User: The target is the REDY-like protein HapK from Alphaproteobacteria: MRIIALFNLKPDVAIADYESWAAKSDMPGVRSLVSVKDFNVYRTTGLLFADGAPPYQYVEILDITHMDEFQKDCASDLVSQLGAELANFADNAVFMTTELMMEG

The starting binder is a nanobody: EVQLQESGGGLVQAGGSLRLSCAASGRTSSIDATGWFRQAPGKEREFVAEILWFYGPTYYADSVKGRFTISRDNAKNTVYLQMNSLKPEDTAVYYCAAKDWRTGRYDYWGQGTQVTVSS

Predicted starting complex, target first:
Amino acid sequence: MRIIALFNLKPDVAIADYESWAAKSDMPGVRSLVSVKDFNVYRTTGLLFADGAPPYQYVEILDITHMDEFQKDCASDLVSQLGAELANFADNAVFMTTELMMEG
Amino acid sequence: EVQLQESGGGLVQAGGSLRLSCAASGRTSSIDATGWFRQAPGKEREFVAEILWFYGPTYYADSVKGRFTISRDNAKNTVYLQMNSLKPEDTAVYYCAAKDWRTGRYDYWGQGTQVTVSS
Repeated sequence: MRIIALFNLKPDVAIADYESWAAKSDMPGVRSLVSVKDFNVYRTTGLLFADGAPPYQYVEILDITHMDEFQKDCASDLVSQLGAELANFADNAVFMTTELMMEG
Repeated sequence: EVQLQESGGGLVQAGGSLRLSCAASGRTSSIDATGWFRQAPGKEREFVAEILWFYGPTYYADSVKGRFTISRDNAKNTVYLQMNSLKPEDTAVYYCAAKDWRTGRYDYWGQGTQVTVSS
């Protein structure tokens, strides 16, 4: 099952500071969870074939085993701490659950 | 089925504080967010606050920002709404609700608890 998160950094947050924290703390921490098969963070660079800023600076793609297992991991002190730290960088994250519509 | 039970409502003087609790039981693995809504007499139900399971982000209605705080106790399957600096306008029935991750909607509701703020 795939979870997608979208967010912008707060106005006073430097990209380098967020990305340093994400590389050192968020990605290793989330990847250590039993329910997490993979976790990647993408910085958007623009709109495809259009001018203007993307609506979100960052996209997280999180592949989990099952929602039941993931919910247990989200109750951990580790995830609570990562969430508290993320709040220093972004306060407008949107989280979406997805299922595969059709295999390719 | 998810069951939600609110507690902590009551009568309080303007400027006072109150803490609401929402205990969840049943198939709680279907929940990805818990929220508080309120309905004053003659008005439509309005969003107050919510907390998500992943990372625990919180969101608030503009009318309560800085005064109300939503929090979660994972060990007790309980969500709290700390209400400070209460105003007569906060008088309402407060409902706890849980969002089903499959529908993306608040499908589960408590019965409500009355909060009355006297001037």

Where does it sit on the target?

Model: It covers a largely hydrophobic site formed by helices and strands. The binder's CDR2 loop places Phe54 and Tyr55 among nonpolar target residues, CDR1 meets the target's Asp68 and Gln71, and Trp101 of CDR3 rests on the target's Met1 and Met67. Numbering is sequential along each chain, not an antibody scheme.

All structures and outcomes here are computed predictions, not measurements. Each design is compared with the reference, meaning the best design so far.

User: Could Y55L give the binder a tighter hold on the target?

Model: No, the predicted hold is looser. The binder's Tyr55 hydrogen-bonds to the target's Asp26 and packs against it, Val30, Leu82, Gly83, Leu86 and Phe95. Leucine, which cannot be placed confidently, lacks both the ring and the hydroxyl.

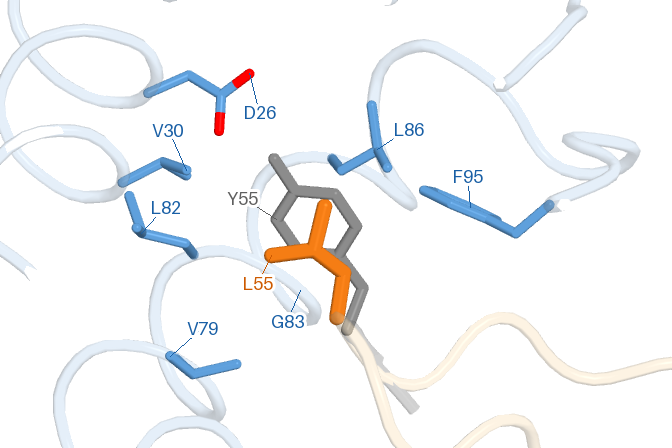
Y55L, with the old side chain gray, the new one orange, and target residues including Asp26, Leu86 and Phe95 blue. Here and below, any dashes link polar atoms that lie close in one sampled model; a bond that most other predictions lack is treated as absent in the text.

User: Does F54V make the association less stable?

Model: Yes, it is predicted to be less stable. The binder's Phe54 sits among the target's Leu62, Phe70, Cys74, Val79 and Phe95. Valine has no reliable pose, and is probably too short to span this hydrophobic pocket.

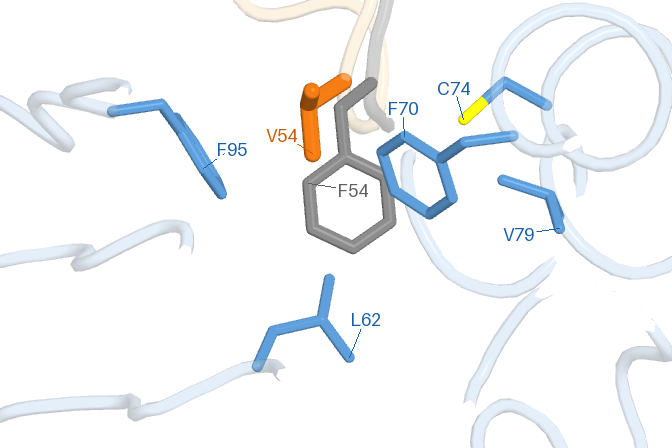
F54V among the target's Leu62, Phe70, Cys74, Val79 and Phe95.

User: True or false: relative to the reference, L52F would favor binding.

Model: False; it is expected to disfavor binding. Leu52 in CDR2 leans on the target's Phe95. A rigid ring may crowd that spot, though the variant's geometry is uncertain.

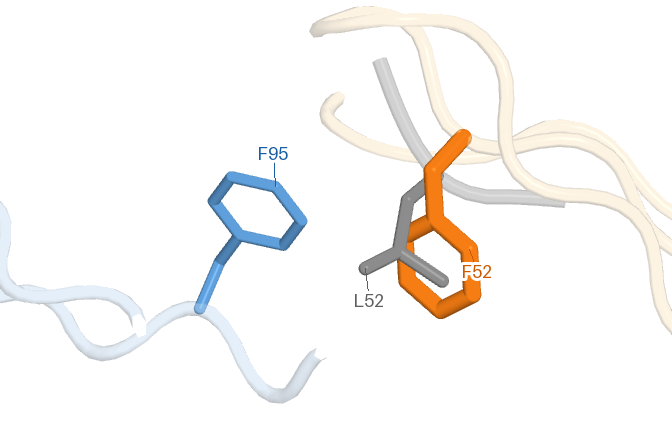
L52F beside the target's Phe95.

User: Does Y55V enhance binding?

Model: No, it reduces predicted binding, and no dependable pose emerges. A short, branched valine cannot replace tyrosine's hydrogen bond to the target's Asp26, and likely covers less of the nearby helices.

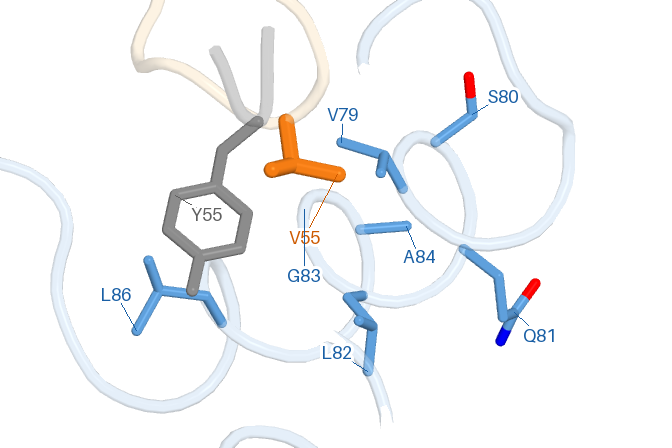
Y55V laid onto the reference pose, near the target's Val79, Leu82, Gly83 and Leu86.

User: Is S29F likely to hurt the interaction?

Model: No, the modelled interaction stays about the same. Ser29 in CDR1 hydrogen-bonds to the target's Asp68 and, through its backbone, to Gln71. Phenylalanine packs against both instead, perhaps an even trade. The reference keeps serine.

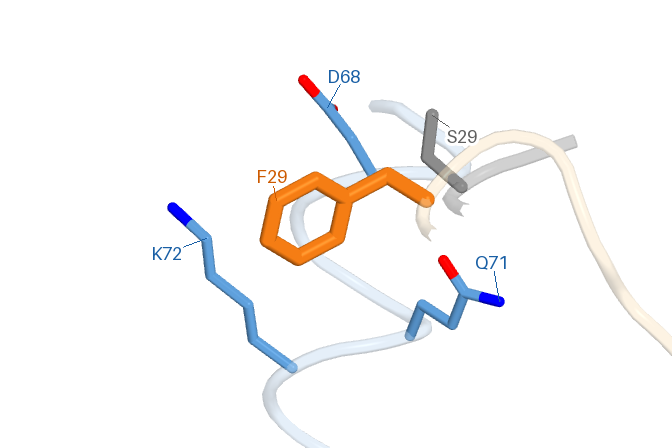
S29F with the target's Asp68, Gln71 and Lys72.

User: Does F54Y raise, lower or preserve binding?

Model: It lowers predicted binding. The mutation adds only a hydroxyl, but the pocket around the target's Leu62 and Phe70 probably offers it no partner, and burying an unpaired polar group is costly. There is no trustworthy pose to confirm this.

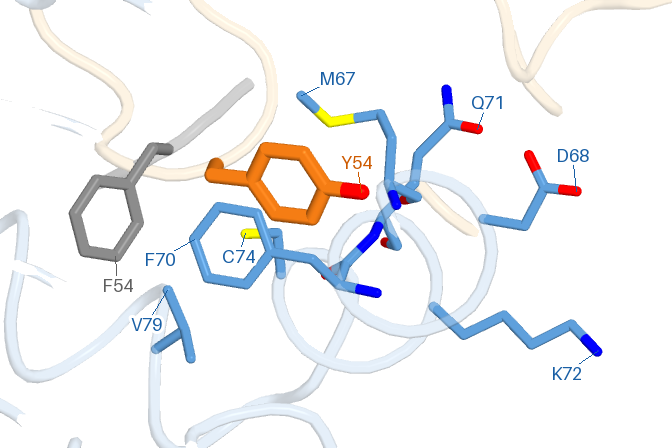
F54Y laid onto the reference pose, near the target's Phe70, Gln71, Cys74 and Val79.

User: Could I31L tighten the hold?

Model: No, the computed hold stays similar, so isoleucine remains. Ile31 in CDR1 hydrogen-bonds to the target's Gln71 through its backbone. Leucine could do likewise, but its placement is too uncertain to tell.

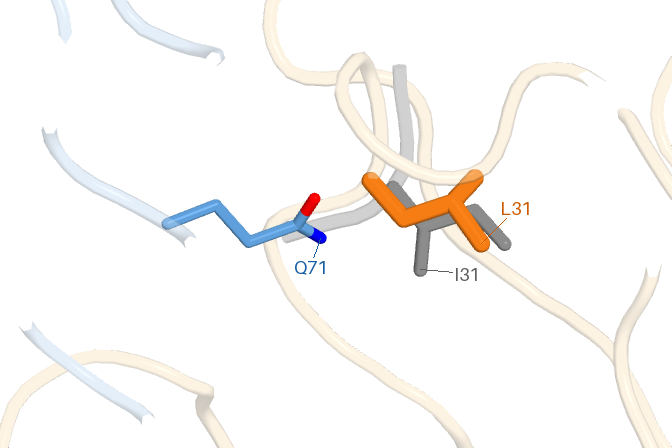
I31L beside the target's Gln71.

User: Does F54D destabilize the association?

Model: Yes, the modelled association becomes less stable, with no clear pose. Aspartate gives up the ring's packing and would bring a charge into a nonpolar pocket, where shedding its water is probably expensive.

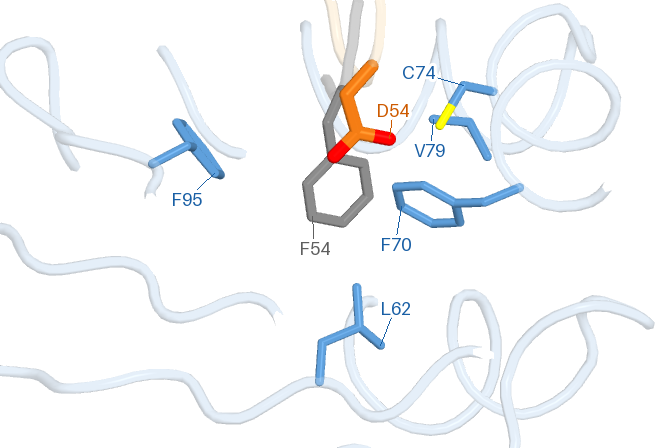
F54D laid onto the reference pose, among the target's Leu62, Phe70 and Phe95.

User: True or false: F54L would favor binding.

Model: False; the prediction is that it disfavors binding. Leucine's contacts are unresolved, but the result suggests that hydrophobicity alone is insufficient. The target's Phe70 and Phe95 may prefer a broad aromatic partner.

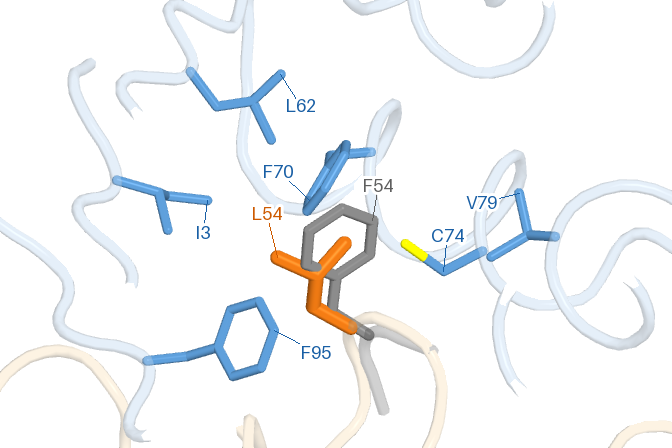
F54L with the target's Ile3, Leu62, Phe70 and Phe95.

User: Does the Y55M design enhance binding?

Model: No, computed binding is reduced. Methionine is long and flexible, yet finds no convincing placement. It offers neither tyrosine's flat face nor a hydrogen-bond donor for the target's Asp26, and either loss could matter.

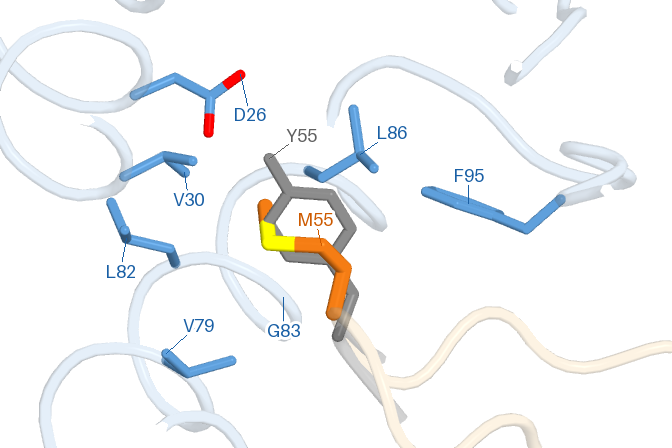
Y55M with the target's Asp26, Val30, Leu82 and Leu86.

User: Would W53Y hurt the interaction?

Model: No, it is predicted to stay much the same, and the mutation is not kept. Trp53 in CDR2 only grazes the target's Gln71 and Cys74, as does tyrosine, so neither ring seems to contribute much.

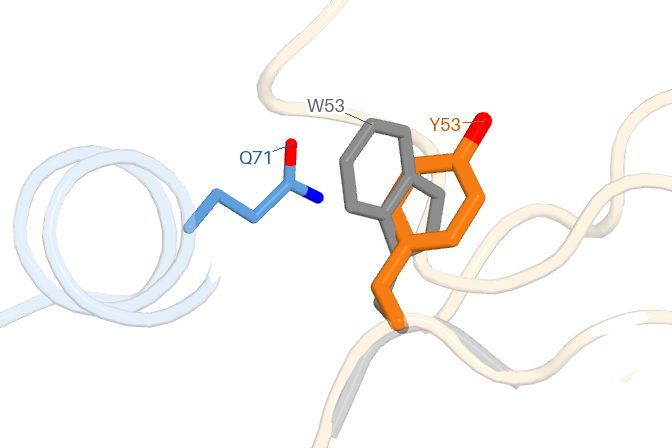
W53Y near the target's Gln71.

User: Indicate whether L52I raises, lowers or preserves binding.

Model: It preserves predicted binding. Both isomers pack against the target's Phe95, suggesting that a medium aliphatic side chain suffices where phenylalanine fares worse. Leucine stays.

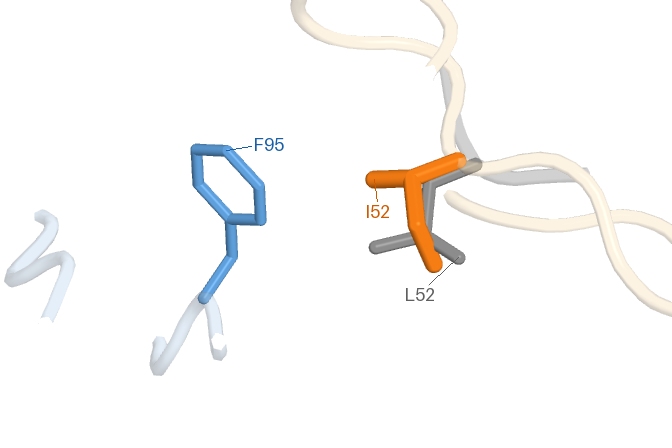
L52I beside the target's Phe95.

User: Could T28P give a tighter hold?

Model: No, a looser one is expected. Thr28 in CDR1 merely brushes the target's Gln71, so its contacts do not explain this. Proline may distort the loop by restricting its backbone, but the variant's pose is uncertain.

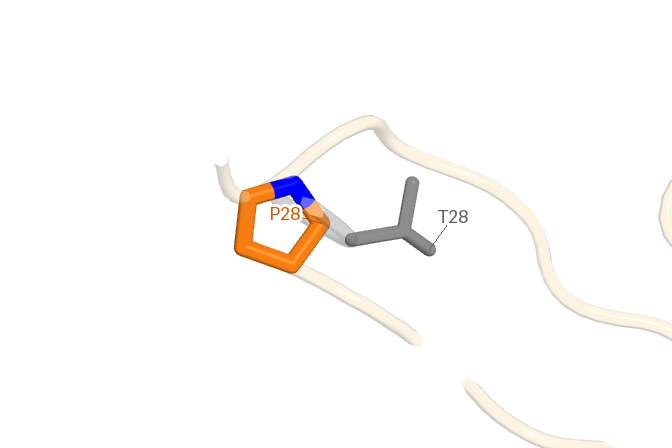
T28P, with no target residue close enough to be drawn.

User: Does F54W make the association less stable?

Model: No, the predicted association becomes more stable, and this design replaces the start as the reference. Tryptophan keeps phenylalanine's partners and also reaches the target's Val30 and Leu33, so its larger ring system appears to fill the pocket more fully. Meanwhile the binder's Trp53 settles against the target's Cys74, and the binder's Leu52 and Pro57 lose their packing with the target's Phe95.

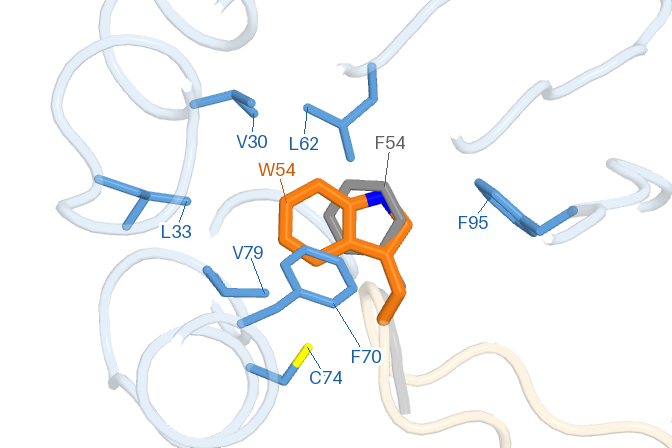
F54W among the target's Val30, Leu33, Leu62, Phe70 and Phe95.

User: True or false: relative to this reference, I31V would favor binding.

Model: False; modelled binding is essentially unaffected, and isoleucine stays. Valine retains the backbone hydrogen bond to the target's Gln71, which may explain why similar side chains are interchangeable here.

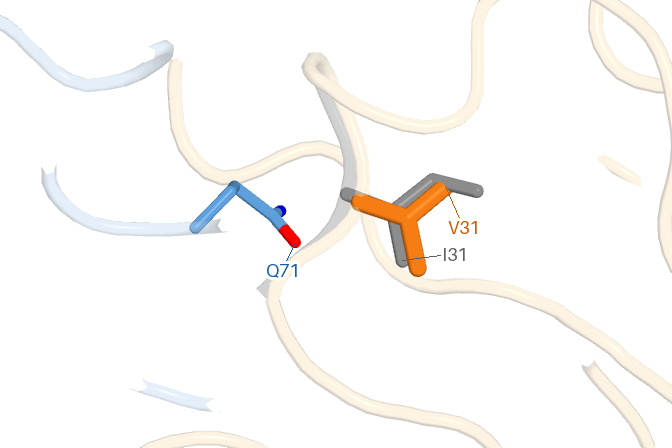
I31V beside the target's Gln71.

User: Does P57W enhance binding?

Model: Yes, it enhances predicted binding and joins F54W in the reference. Pro57 in CDR2 hardly reaches the target's Phe95, whereas tryptophan spreads across the target's Leu86, Ala87, Ala90, Asp91, Ala93 and Phe95. Those small alanines plausibly leave a shallow surface suited to a flat ring. The binder's Leu52 also regains its contact with the target's Phe95.

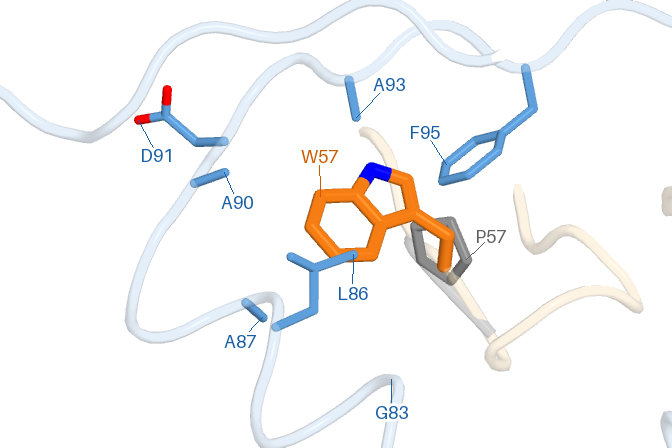
P57W with the target's Leu86, Ala87, Ala90, Asp91, Ala93 and Phe95.

User: Is Y55T likely to hurt the interaction?

Model: Yes, it is predicted to hurt it severely. In the reference, Tyr55 still hydrogen-bonds to the target's Asp26 while packing against the surrounding nonpolar residues. Threonine has no credible pose; despite its hydroxyl, it is probably too short for either job.

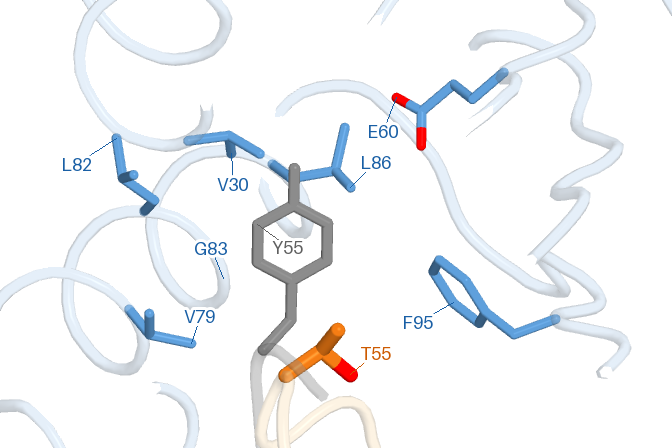
Y55T laid onto the reference pose, near the target's Val30, Leu82, Leu86 and Phe95.

User: Does W53A raise, lower or preserve binding?

Model: It raises computed binding and is carried forward. The reference's Trp53 lies against the target's Gln71 and Cys74, and alanine keeps only the latter contact. The binder's framework Arg72 gains hydrogen bonds to the target's Ser80 and Cys74 backbone, while the binder's Ser29 loses its backbone bond to the target's Gln71. Removing bulk may let the framework approach more closely.

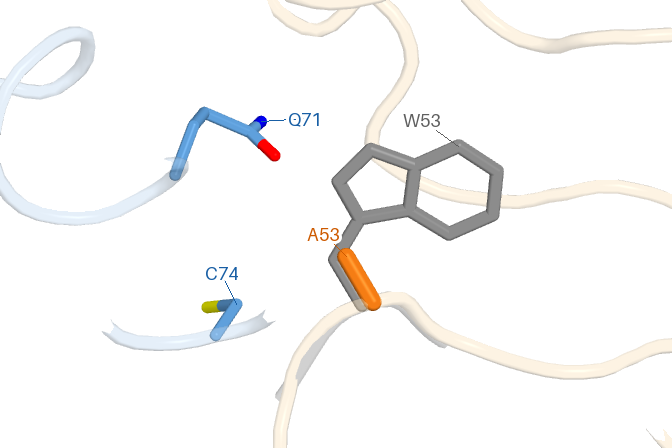
W53A beside the target's Gln71 and Cys74.

User: Could W54P give the binder a tighter hold?

Model: No, the predicted hold is far looser, so tryptophan stays. Proline cannot be positioned reliably. It is too small to replace the packing against the target's Leu33, Phe70 and their neighbors, and may also bend CDR2.

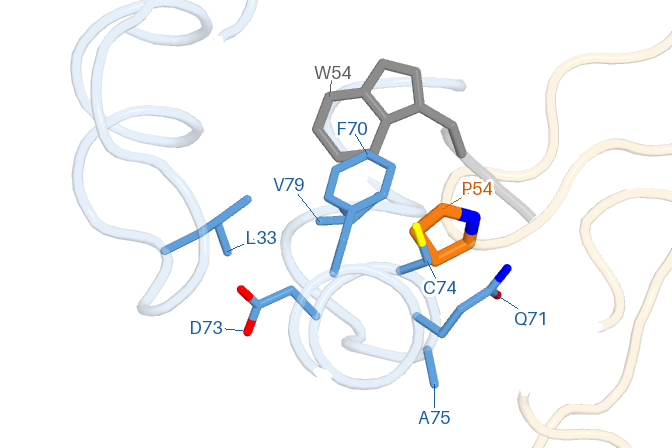
W54P laid onto the reference pose, near the target's Leu33, Phe70, Cys74 and Val79.

User: Which design is best overall?

Model: The one combining W53A, F54W and P57W. It is predicted to bind far better than the start, with moderate confidence in the modelled interface. Its sequence is: EVQLQESGGGLVQAGGSLRLSCAASGRTSSIDATGWFRQAPGKEREFVAEILAWYGWTYYADSVKGRFTISRDNAKNTVYLQMNSLKPEDTAVYYCAAKDWRTGRYDYWGQGTQVTVSS

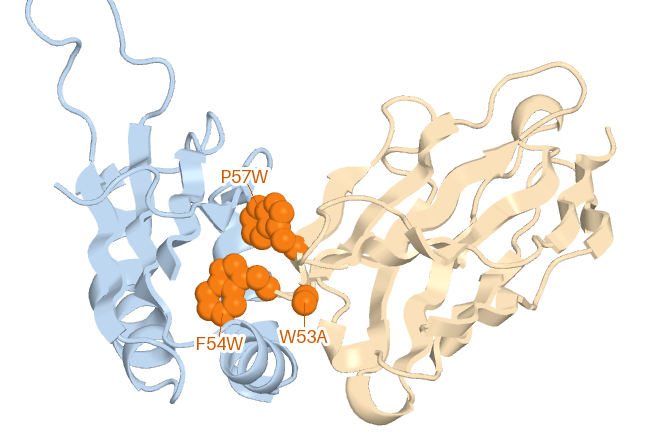
The final complex, with the target pale blue, the binder pale orange, and the side chains changed by W53A, F54W and P57W as orange spheres.

User: What does this target want from a binder?

Model: The predictions favor an interface carried by aromatic residues in the binder's CDR2: tryptophan at 54 to fill the hydrophobic pocket, tyrosine at 55 to combine packing with a hydrogen bond to the target's Asp26, and tryptophan at 57 to cover the alanine-rich patch. Alongside these, they favor a medium aliphatic residue at 52 and a small one at 53.

Around that core, the binder's Ile31, Tyr59, Arg72 and Asn74 supply hydrogen bonds, and its Trp101 covers the target's Met1 and Met67. Binder positions 29 and 31 tolerate the mutations tried without benefiting. The predictions argue against smaller or more polar side chains at 54, nonaromatic replacements at 55, phenylalanine at 52, and proline at 28 or 54.